# Mutating an antibody Fv against UPF0235 protein A2731_00670

The target was UPF0235 protein A2731_00670, from Bacteria candidate phyla.

Target sequence (residues named without a prefix): MTKDILIKVTPGASRDKIIEETENYLKIKIKATPTKGRANKALIKFLAEKYKIPASQIEIIKGLTSRNKLVRIYFI

Starting Fv (heavy chain H: and light chain L:, each numbered sequentially): VH: QVQLVQSGAEVKKPGASVKVSCKASGYTMTNYSMHWVRQAPGQGLEWIGEFWNPIDLENYNEKFKSKATMTVDTSTNTAYMELSSLRSEDTAVYYCASNRSFGSPTALDYWGQGTLVTVSS VL: DIQMTQSPSSLSASVGDRVTITCSASSSTRLNYWYQQKPGKAPKLLIYDAKNLQSGVPSRFSGSGSGTDYTFTISSLQPEDIATYYCQQYKKSIMTFGQGTKVEIK

Co-folded model of the target and the binder:
């Protein structure tokens, strides 16, 4: 079973924080990281903790270099 | 029901430009994205890029970054792809294709009929 | 970029035969798809996310695999299955197609 979520990421926050959440949308502030690879890793870690699943079950499908990302979560 | 209708065949000389259109019906900005794919005569499929307005997504195959420009006119629900500095090896059928944003975000569910672009001296 | 090898490049089989086509990639992905293209027509999606049959596609078509290696099967080849078949993968914002497999009837 999979779920796709549109995520808008705002870097430069003092801490990770959900700003807005609906069924298929998240607006998130991520603690500042200067590189997009580190920002993407921080986002995946945050989502793994939120959904209580391994990070390997979270994939950024689209928007690897964008603040707007389509993320797939594999449940089970 | 999504339907993609492309502009007609084009014959161009080397160095010219061409703009292929793809008019969508049953298409909404939030539910689908647009891809462009080409197929040279007797050859396989080659991905050019994708465009999806809701997340400002614009990805080009590196091979085509200086060749192709993708745009969308939301008022007419029409996607465009412009090819510049045409060469004979750009002769191909050019397809628009769309995918659902959710469920099948990278599957090309719907395809236009294709537009043959012939580049010859 | 992801390197993809589709095998075989062509095959010829009899009606009723089981046909198997493979697709191998240089790096792992779960986003694997299979398309059928008949002469003069646009490609048609058959299999999405490696193993799921698209609506309206006959059950003789199937897909399997994971990681870098994926398989497409026609359990009993029919005359209308004469086509070229393509695998497709998507990873790191790049879509890649295999080179195609031309399937013909003996």
């Amino acid at each position: 079973m999979t779920k796709d979520i549109l995520i808008k990421v705002t870097p430069g926050a003092s801490r990770d924080k959900i700003i807005e959440e609906t069924e298929n949308y998240l607006k998130i502030k991520i603690k500042a990281t200067p590189t997009k690879g580190r920002a993407n890793k921080a986002l995946i870690k945050f989502l793994a903790e939120k959904y209580k699943i391994p990070a390997s079950q979270i994939e950024i499908i689209k928007g690897l270099t964008s603040r707007n990302k389509l993320v797939r979560i594999y449940f089970i | 029901q999504v339907q993609l209708v492309q502009s007609g065949a084009e014959v161009k000389k080397p160095g010219a430009s061409v703009k292929v259109s793809c008019k969508a019906s049953g298409y909404t900005m939030t539910n689908y994205s647009m891809h462009w794919v080409r197929q040279a005569p007797g050859q396989g499929l080659e991905w050019i890029g994708e465009f999806w307005n809701p997340i400002d997504l614009e990805n080009y195959n590196e091979k085509f970054k200086s060749k192709a420009t993708m745009t969308v006119d939301t008022s007419t629900n029409t996607a465009y792809m412009e090819l510049s500095s045409l060469r004979s090896e750009d002769t191909a059928v050019y397809y628009c294709a769309s995918n659902r944003s959710f469920g099948s975000p990278t599957a090309l569910d719907y395809w236009g009929q294709g537009t043959l672009v012939t580049v010859s001296s | 970029d992801i390197q993809m090898t589709q095998s075989p490049s062509s095959l010829s089989a009899s009606v009723g035969d089981r046909v198997t086509i493979t697709c191998s990639a240089s790096s792992s992905t779960r986003l694997n798809y299979w398309y059928q293209q008949k002469p003069g027509k646009a490609p048609k999606l058959l299999i999405y996310d490696a193993k799921n049959l698209q609506s309206g596609v006959p059950s003789r078509f199937s897909g399997s695999g994971s990681g870098t290696d994926y398989t497409f099967t026609i359990s009993s080849l029919q005359p209308e299955d004469i086509a070229t078949y393509y695998c497709q993968q998507y990873k790191k914002s790049i879509m890649t197609f295999g080179q195609g497999t031309k399937v013909e009837i003996k």

All structures and effects on binding were computed rather than measured, and may be mistaken.

## Variant 1

H:Gly103 to Asp in CDR-H3, paired with L:Leu31 to Arg in CDR-L1, ranked worse than the starting parent sequence. The glycine backbone had hydrogen-bonded to target Asp4 and Arg72, while the leucine had rested against Ile61. The variant could not be placed reliably on the target, so its contacts were unknown. A charge beside the nonpolar Ile61 may have been costly, but the two effects could not be separated.

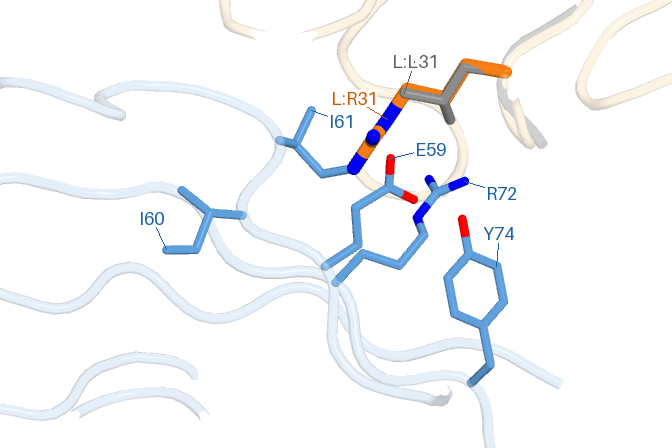
L:Leu31 to Arg is overlaid on the parent pose, with the old side chain gray, the new one orange, and target residues including Ile61, Arg72 and Tyr74 blue. Only one of the repeated predictions is pictured each time, with dashes for its possible hydrogen bonds; only those that persist from model to model count as bonds in the text.

## Variant 2

Combining L:Arg30 to Glu in CDR-L1 with L:Lys92 to Gly in CDR-L3 was inferior by the score. The arginine had hydrogen-bonded to the backbone of target Ser56 and lain against Tyr74, and the lysine had touched Leu64. No dependable model of the new complex emerged. Glutamate cannot replace arginine as a hydrogen-bond donor and glycine has no side chain, so both sets of contacts may have suffered.

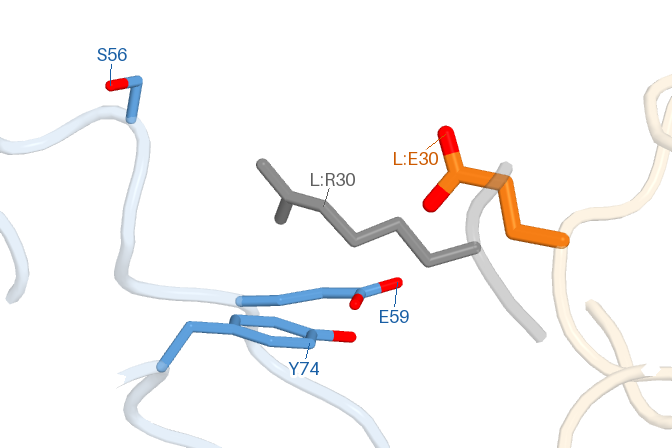
L:Arg30 to Glu is shown with target Ser56, Glu59 and Tyr74.

## Variant 3

With H:Phe102 to Asn in CDR-H3 and L:Asp49 to Leu in CDR-L2, the Fv ranked worse. The phenylalanine ring had covered target Asp4, Ile5 and Leu70, and the aspartate had formed a salt bridge with Arg72. The new arrangement was uncertain, but either mutation was a plausible mismatch: one put a small amide on a partly nonpolar patch, and the other offered only hydrocarbon to a charge.

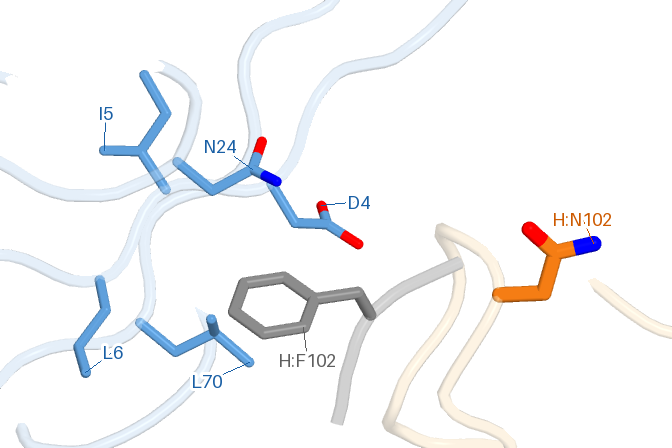
H:Phe102 to Asn is overlaid on the parent pose near target Asp4, Ile5 and Leu70.

## Variant 4

H:Asp56 to Glu in CDR-H2 and H:Asn99 to Tyr in CDR-H3 together proved inferior by the score. The original residues had only grazed target Asn68 and Lys62, respectively, and the variant had no trustworthy placement. Both replacements were larger and might have crowded their loops, although such faint contacts explained little. The starting Fv remained the parent sequence.

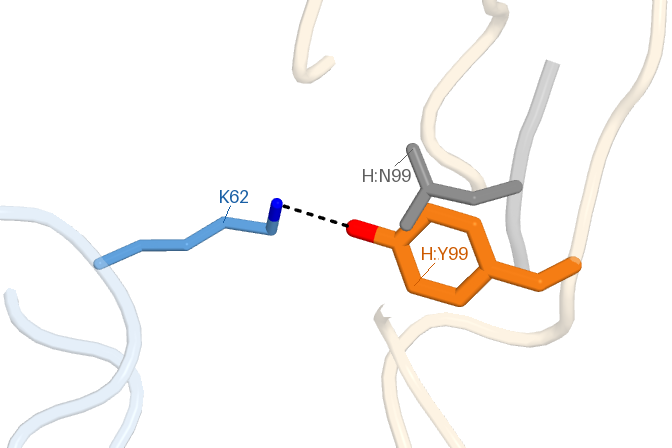
H:Asn99 to Tyr appears beside target Lys62.

## Variant 5

H:Pro105 to Ser and H:Ala107 to Tyr in CDR-H3, with L:Ser93 to Asp in CDR-L3, ranked better, and all three entered the parent sequence.

H:Ser105 kept the backbone hydrogen bond to target Lys62 but gave up proline's packing against Ile61, Leu70 and Arg72. Neither H:Ala107 nor H:Tyr107 made a lasting target contact. Where L:Ser93 had only brushed Gly63 and Leu64, L:Asp93 hydrogen-bonded to their backbone and lay against Lys62. A carboxylate is well suited to accepting bonds from the backbone amides of a loop, which offered a plausible explanation, though this mutation was not isolated.

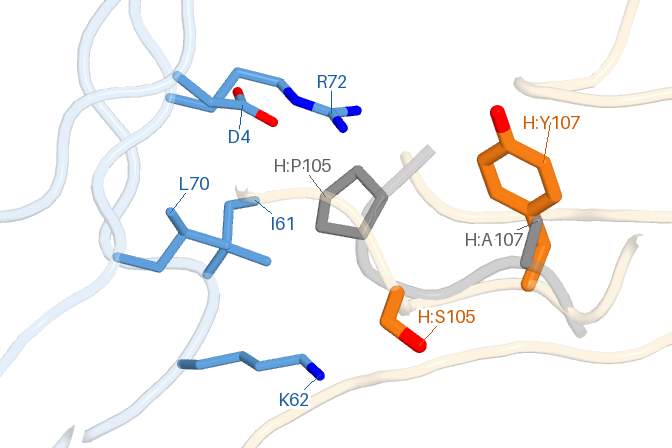
H:Pro105 to Ser and H:Ala107 to Tyr are shown with target Ile61, Lys62, Leu70 and Arg72.

## Variant 6

H:Ser33 to Arg, H:Ile55 to Asn and H:Ser104 to Val, one in each heavy-chain CDR, ranked far worse. In the parent, H:Ser33 had hydrogen-bonded to target Lys62, H:Ile55 had leaned on Asn68, and H:Ser104 had skimmed Asp4. The variant's contacts could not be established. A bulky positive arginine next to Lys62 could have caused both crowding and repulsion, with the other mutations possibly contributing.

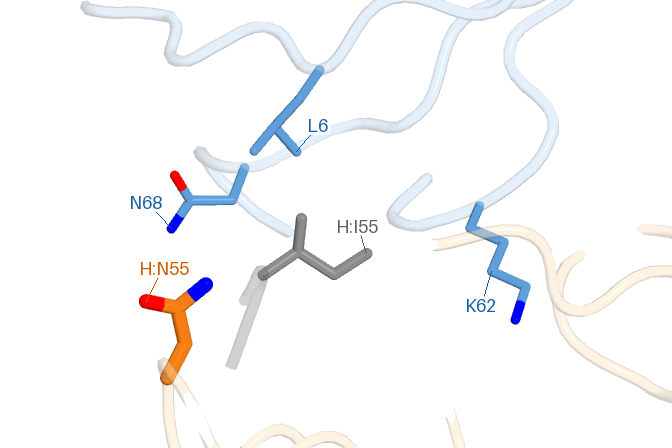
H:Ile55 to Asn is overlaid on the parent pose near target Leu6, Lys62 and Asn68.

## Variant 7

The pair H:Ser105 to Asp and L:Asp49 to Tyr was inferior by the score. H:Asp105 traded the backbone hydrogen bond to target Lys62 for a salt bridge with Arg72, while L:Tyr49 made a hydrogen bond to Arg72 in place of the earlier salt bridge. Elsewhere, H:Ser104 gained contacts with Asp4 and Leu70, but H:Trp52 lost its packing against Lys62. The salt bridge had in effect changed chains, and the gains apparently did not repay the losses around Lys62.

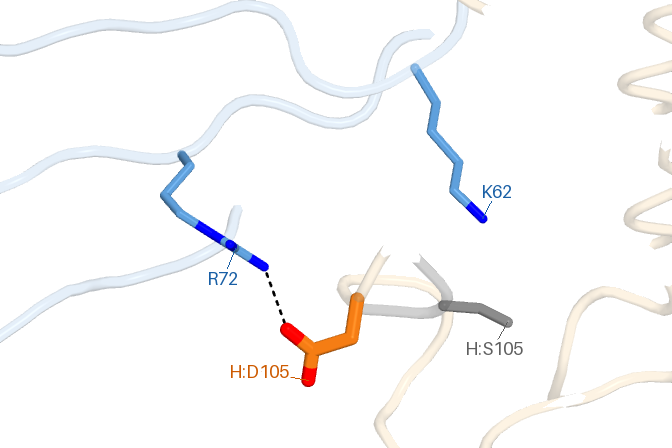
H:Ser105 to Asp is drawn with target Lys62 and Arg72.

## Variant 8

On its own, L:Thr29 to Ile in CDR-L1 ranked better and was carried forward. Neither side chain touched the target consistently. Hydrogen bonds nevertheless appeared elsewhere, between H:Thr106 and target Arg72 and between the backbones of L:Asp93 and target Ile61. The more hydrophobic isoleucine may have settled its loop within the Fv, indirectly adjusting how other loops met the target.

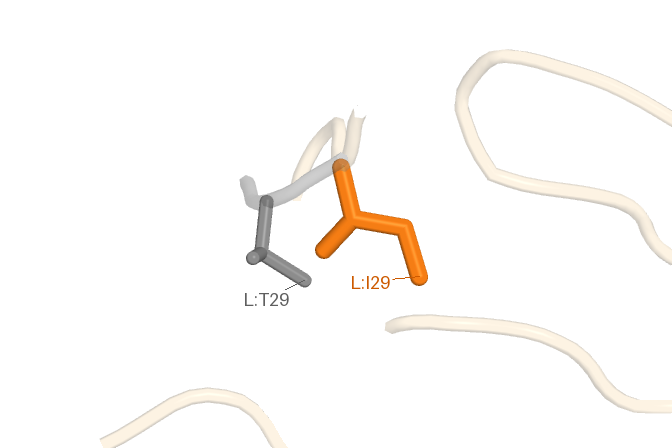
L:Thr29 to Ile is shown with no target residue close enough to draw.

## Variant 9

H:Trp52 to Phe in CDR-H2, together with H:Gly103 to Ser, was superior by the score and gave the next parent sequence. Phenylalanine covered the same target residues as tryptophan: Leu6, Lys62 and Leu70. H:Ser103 sat against Asp4, whereas the glycine had by then only grazed Asp4 and Arg72. In addition, H:Pro54 reached Leu6 and H:Ile55 reached Lys69. The smaller ring may have let CDR-H2 approach more closely, but either mutation could have produced the gain.

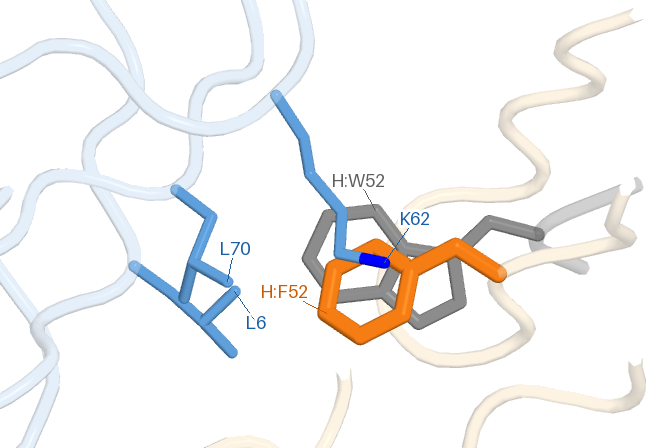
H:Trp52 to Phe appears among target Leu6, Lys62 and Leu70.

## Variant 10

The single mutation L:Tyr90 to Arg in CDR-L3 ranked far worse. Tyrosine had pressed against target Ile61 and Lys62, and with arginine no reliable complex was predicted. An aromatic ring suits both isoleucine and the hydrocarbon stem of lysine. Arginine probably removed that fit while bringing a like charge close to Lys62.

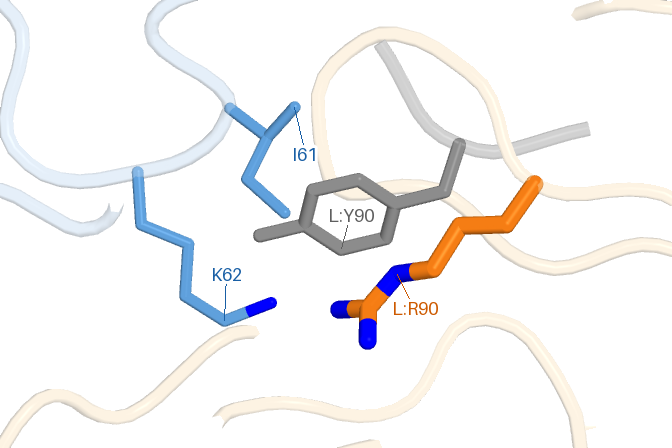
L:Tyr90 to Arg is shown beside target Ile61 and Lys62.

## Variant 11

H:Asn53 to Leu in CDR-H2, with L:Ala50 to Thr and L:Lys51 to Ser in CDR-L2, came out superior by the score, and all three joined the parent sequence. None of these positions held a stable target contact before or after, so the contacts did not explain the gain. Altered loop shape or the removal of a positive charge may have played a part.

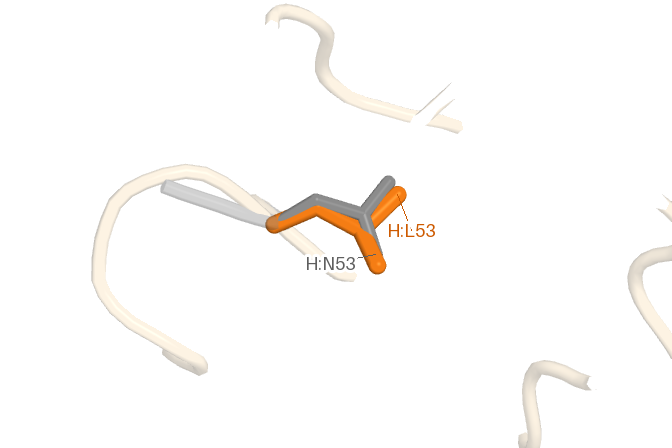
H:Asn53 to Leu is shown without target residues, none being within drawing range.

## Variant 12

H:Ile55 to Leu and H:Glu58 to Ile in CDR-H2, plus L:Lys92 to Gly, ranked about level with the parent sequence and were not kept. H:Leu55 added target Leu6 to the existing contacts with Asn68 and Lys69. Neither H:Glu58 nor H:Ile58 engaged the target steadily, and H:Leu55's gain came alongside a loss at L:Gly92, which only brushed Ile61 and Leu64 where lysine had packed against Leu64. That this loss was tolerated hinted that L:Arg30 to Glu had been the costlier part of variant 2.

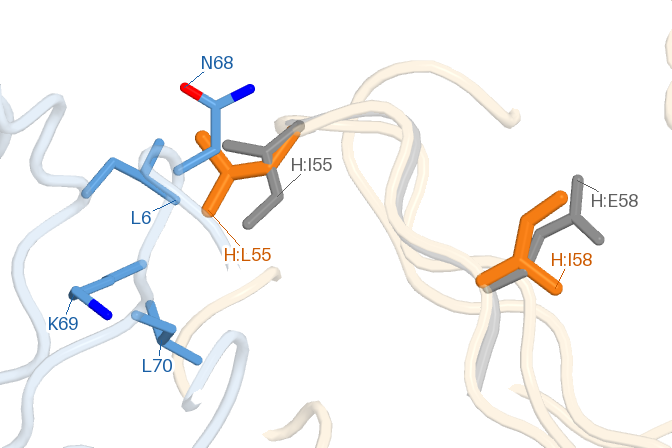
H:Ile55 to Leu and H:Glu58 to Ile are drawn with target Leu6, Asn68, Lys69 and Leu70.

## Variant 13

H:Ser105 to Asp, this time alone, was far inferior by the score. In this parent, serine had hydrogen-bonded to target Lys62 through both backbone and side chain, and aspartate kept only the backbone bond. H:Ser33 gained a hydrogen bond to Lys62, while L:Leu31 lost contact with Tyr74. Despite the neighboring lysine, the aspartate formed no salt bridge. A charged group is harder to strip of water than a hydroxyl, and that cost may have applied here and in variant 7.

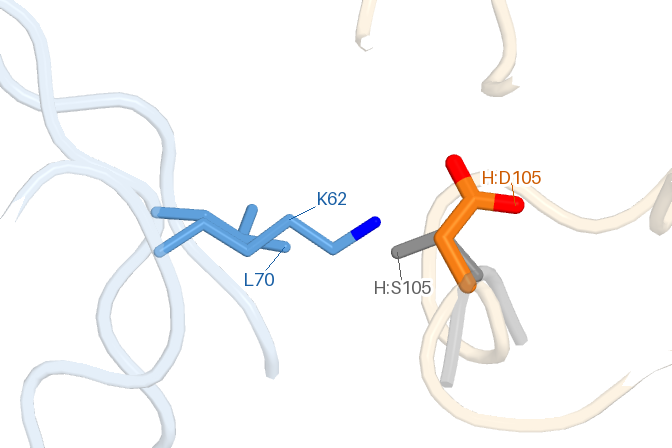
H:Ser105 to Asp appears with target Lys62 and Leu70.

## Variant 14

By itself, H:Ile55 to Leu left the ranking essentially unchanged, and the parent sequence kept isoleucine. Leucine retained the contacts with target Asn68 and Lys69 and again reached Leu6, but H:Leu57 came away from Gly63. The two isomers seemed to redistribute packing along CDR-H2 without a net benefit.

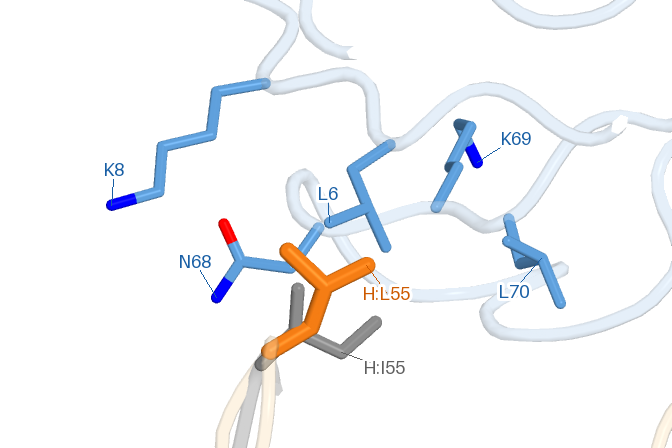
H:Ile55 to Leu is shown near target Leu6, Lys8, Asn68, Lys69 and Leu70.

## Variant 15

Bringing together H:Ser103 to Ile, H:Ser105 to Asp and L:Asp93 to Arg gave a variant that ranked far worse. The serines had contacted target Asp4 and Lys62, respectively, and L:Asp93 had engaged the stretch from Ile61 to Leu64. No credible placement was found afterward. Arginine could not have accepted aspartate's hydrogen bonds from the target backbone, but H:Ser105 to Asp had already caused a large drop alone, so the charge reversal's share was unclear.

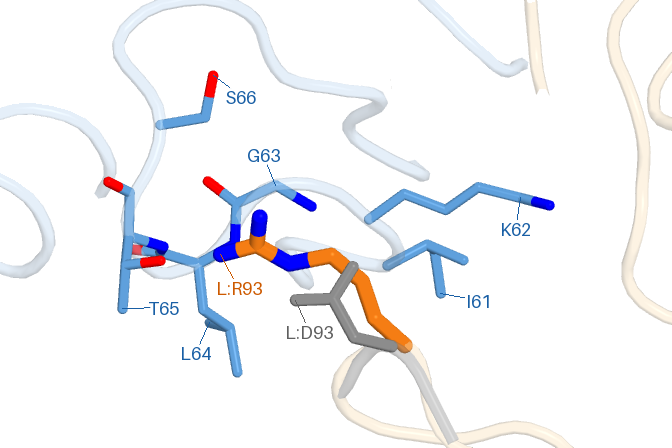
L:Asp93 to Arg is overlaid on the parent pose beside target Ile61 through Ser66.

## Variant 16

H:Ser33 to Ala, H:Ile55 to Leu and H:Ser103 to Glu were, as a set, comparable to the parent sequence by the score and were not adopted. H:Ala33 skimmed target Lys62 as serine had, and H:Glu103 still lay against Asp4. H:Leu55 added Leu6, Leu70 and a backbone hydrogen bond to Asn68. An acid beside Asp4 was thus tolerated in this combination, a caution against attributing variant 1 simply to charge repulsion.

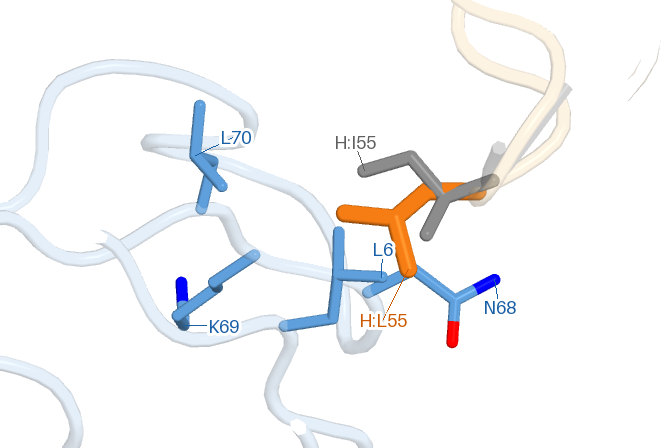
H:Ile55 to Leu is drawn among target Leu6, Asn68, Lys69 and Leu70.

## Variant 17

With H:Asn31 to Asp in CDR-H1 and H:Ile55 to Leu, the Fv ranked about the same, and the parent sequence stood. Neither H:Asn31 nor H:Asp31 had a persistent target contact. Leucine again extended the packing from Asn68 and Lys69 to Leu6 and Leu70, with a backbone hydrogen bond to Asn68. A broader set of contacts did not translate into stronger predicted binding.

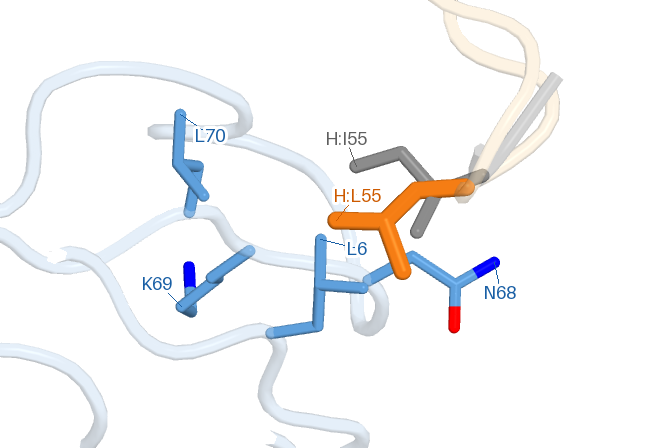
Target Leu6, Asn68, Lys69 and Leu70 are shown around H:Ile55 to Leu.

## Variant 18

H:Pro54 to Val in CDR-H2 and L:Lys91 to Gly in CDR-L3 were jointly inferior by the score. Valine preserved proline's contact with target Leu6, while glycine lost the lysine's faint touch on Glu59. Nearby, H:Ile55 exchanged Lys69 for Leu6, and H:Leu57 lost Gly63. Removing a proline and introducing a glycine both free the backbone, so either loop may have held its shape less well.

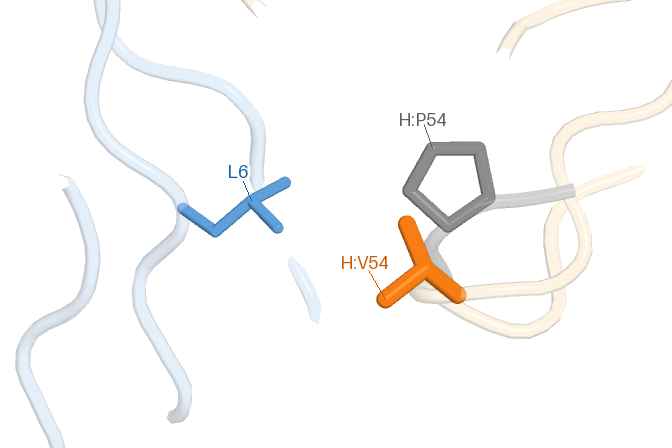
H:Pro54 to Val appears beside target Leu6.

## The final design

Variant 11 was the best overall. It ranked far better than the starting Fv, and its interface was predicted with confidence. Its heavy chain carried H:Trp52 to Phe, H:Asn53 to Leu, H:Gly103 to Ser, H:Pro105 to Ser and H:Ala107 to Tyr. Its light chain carried L:Thr29 to Ile, L:Ala50 to Thr, L:Lys51 to Ser and L:Ser93 to Asp.

Final sequence: VH: QVQLVQSGAEVKKPGASVKVSCKASGYTMTNYSMHWVRQAPGQGLEWIGEFFLPIDLENYNEKFKSKATMTVDTSTNTAYMELSSLRSEDTAVYYCASNRSFSSSTYLDYWGQGTLVTVSS VL: DIQMTQSPSSLSASVGDRVTITCSASSSIRLNYWYQQKPGKAPKLLIYDTSNLQSGVPSRFSGSGSGTDYTFTISSLQPEDIATYYCQQYKKDIMTFGQGTKVEIK

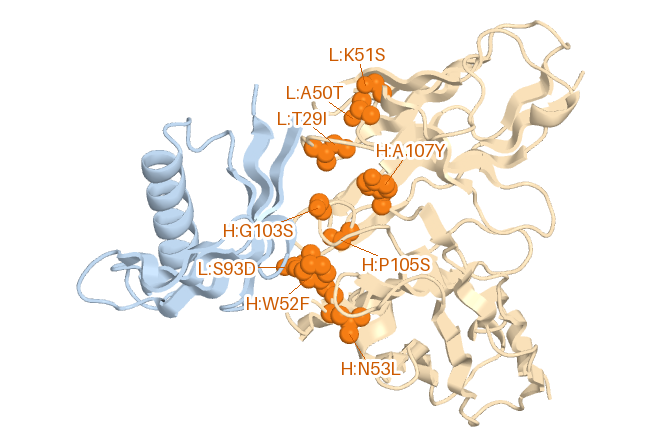
The whole final complex is shown with the target pale blue, the binder pale orange, and side chains that differ from the start as orange spheres.

## What this target wanted from a binder

The predictions favored an interface centered on target Lys62. H:Glu50 supplied a salt bridge, H:Ser105 offered a small neutral hydrogen-bonding partner, and H:Phe52, H:Leu57 and L:Tyr90 provided aromatic or aliphatic packing. Alongside them, the short acid L:Asp93 bonded to the backbone of Gly63 and Leu64.

Around that center, the favored models covered target Leu6 and Leu70 with the rings of H:Phe52 and H:Phe102, with H:Pro54 also meeting Leu6. H:Ile55 lay against Asn68 and Lys69, where leucine served about equally well. H:Ser103 met Asp4, H:Thr106 bonded to Arg72, and L:Arg30 and L:Leu31 rested on Tyr74. Positions without direct contact also mattered, as L:Ile29 showed.

The clearest things to avoid, each tested alone, were arginine in place of L:Tyr90 and aspartate in place of H:Ser105, so a new charge of either sign near Lys62 could hurt predicted binding. With less certainty, because the mutations came in groups, the predictions also disfavored arginine at H:Ser33, charge reversal at L:Arg30 or L:Asp93, and the loss of H:Phe102, H:Pro54 or L:Asp49.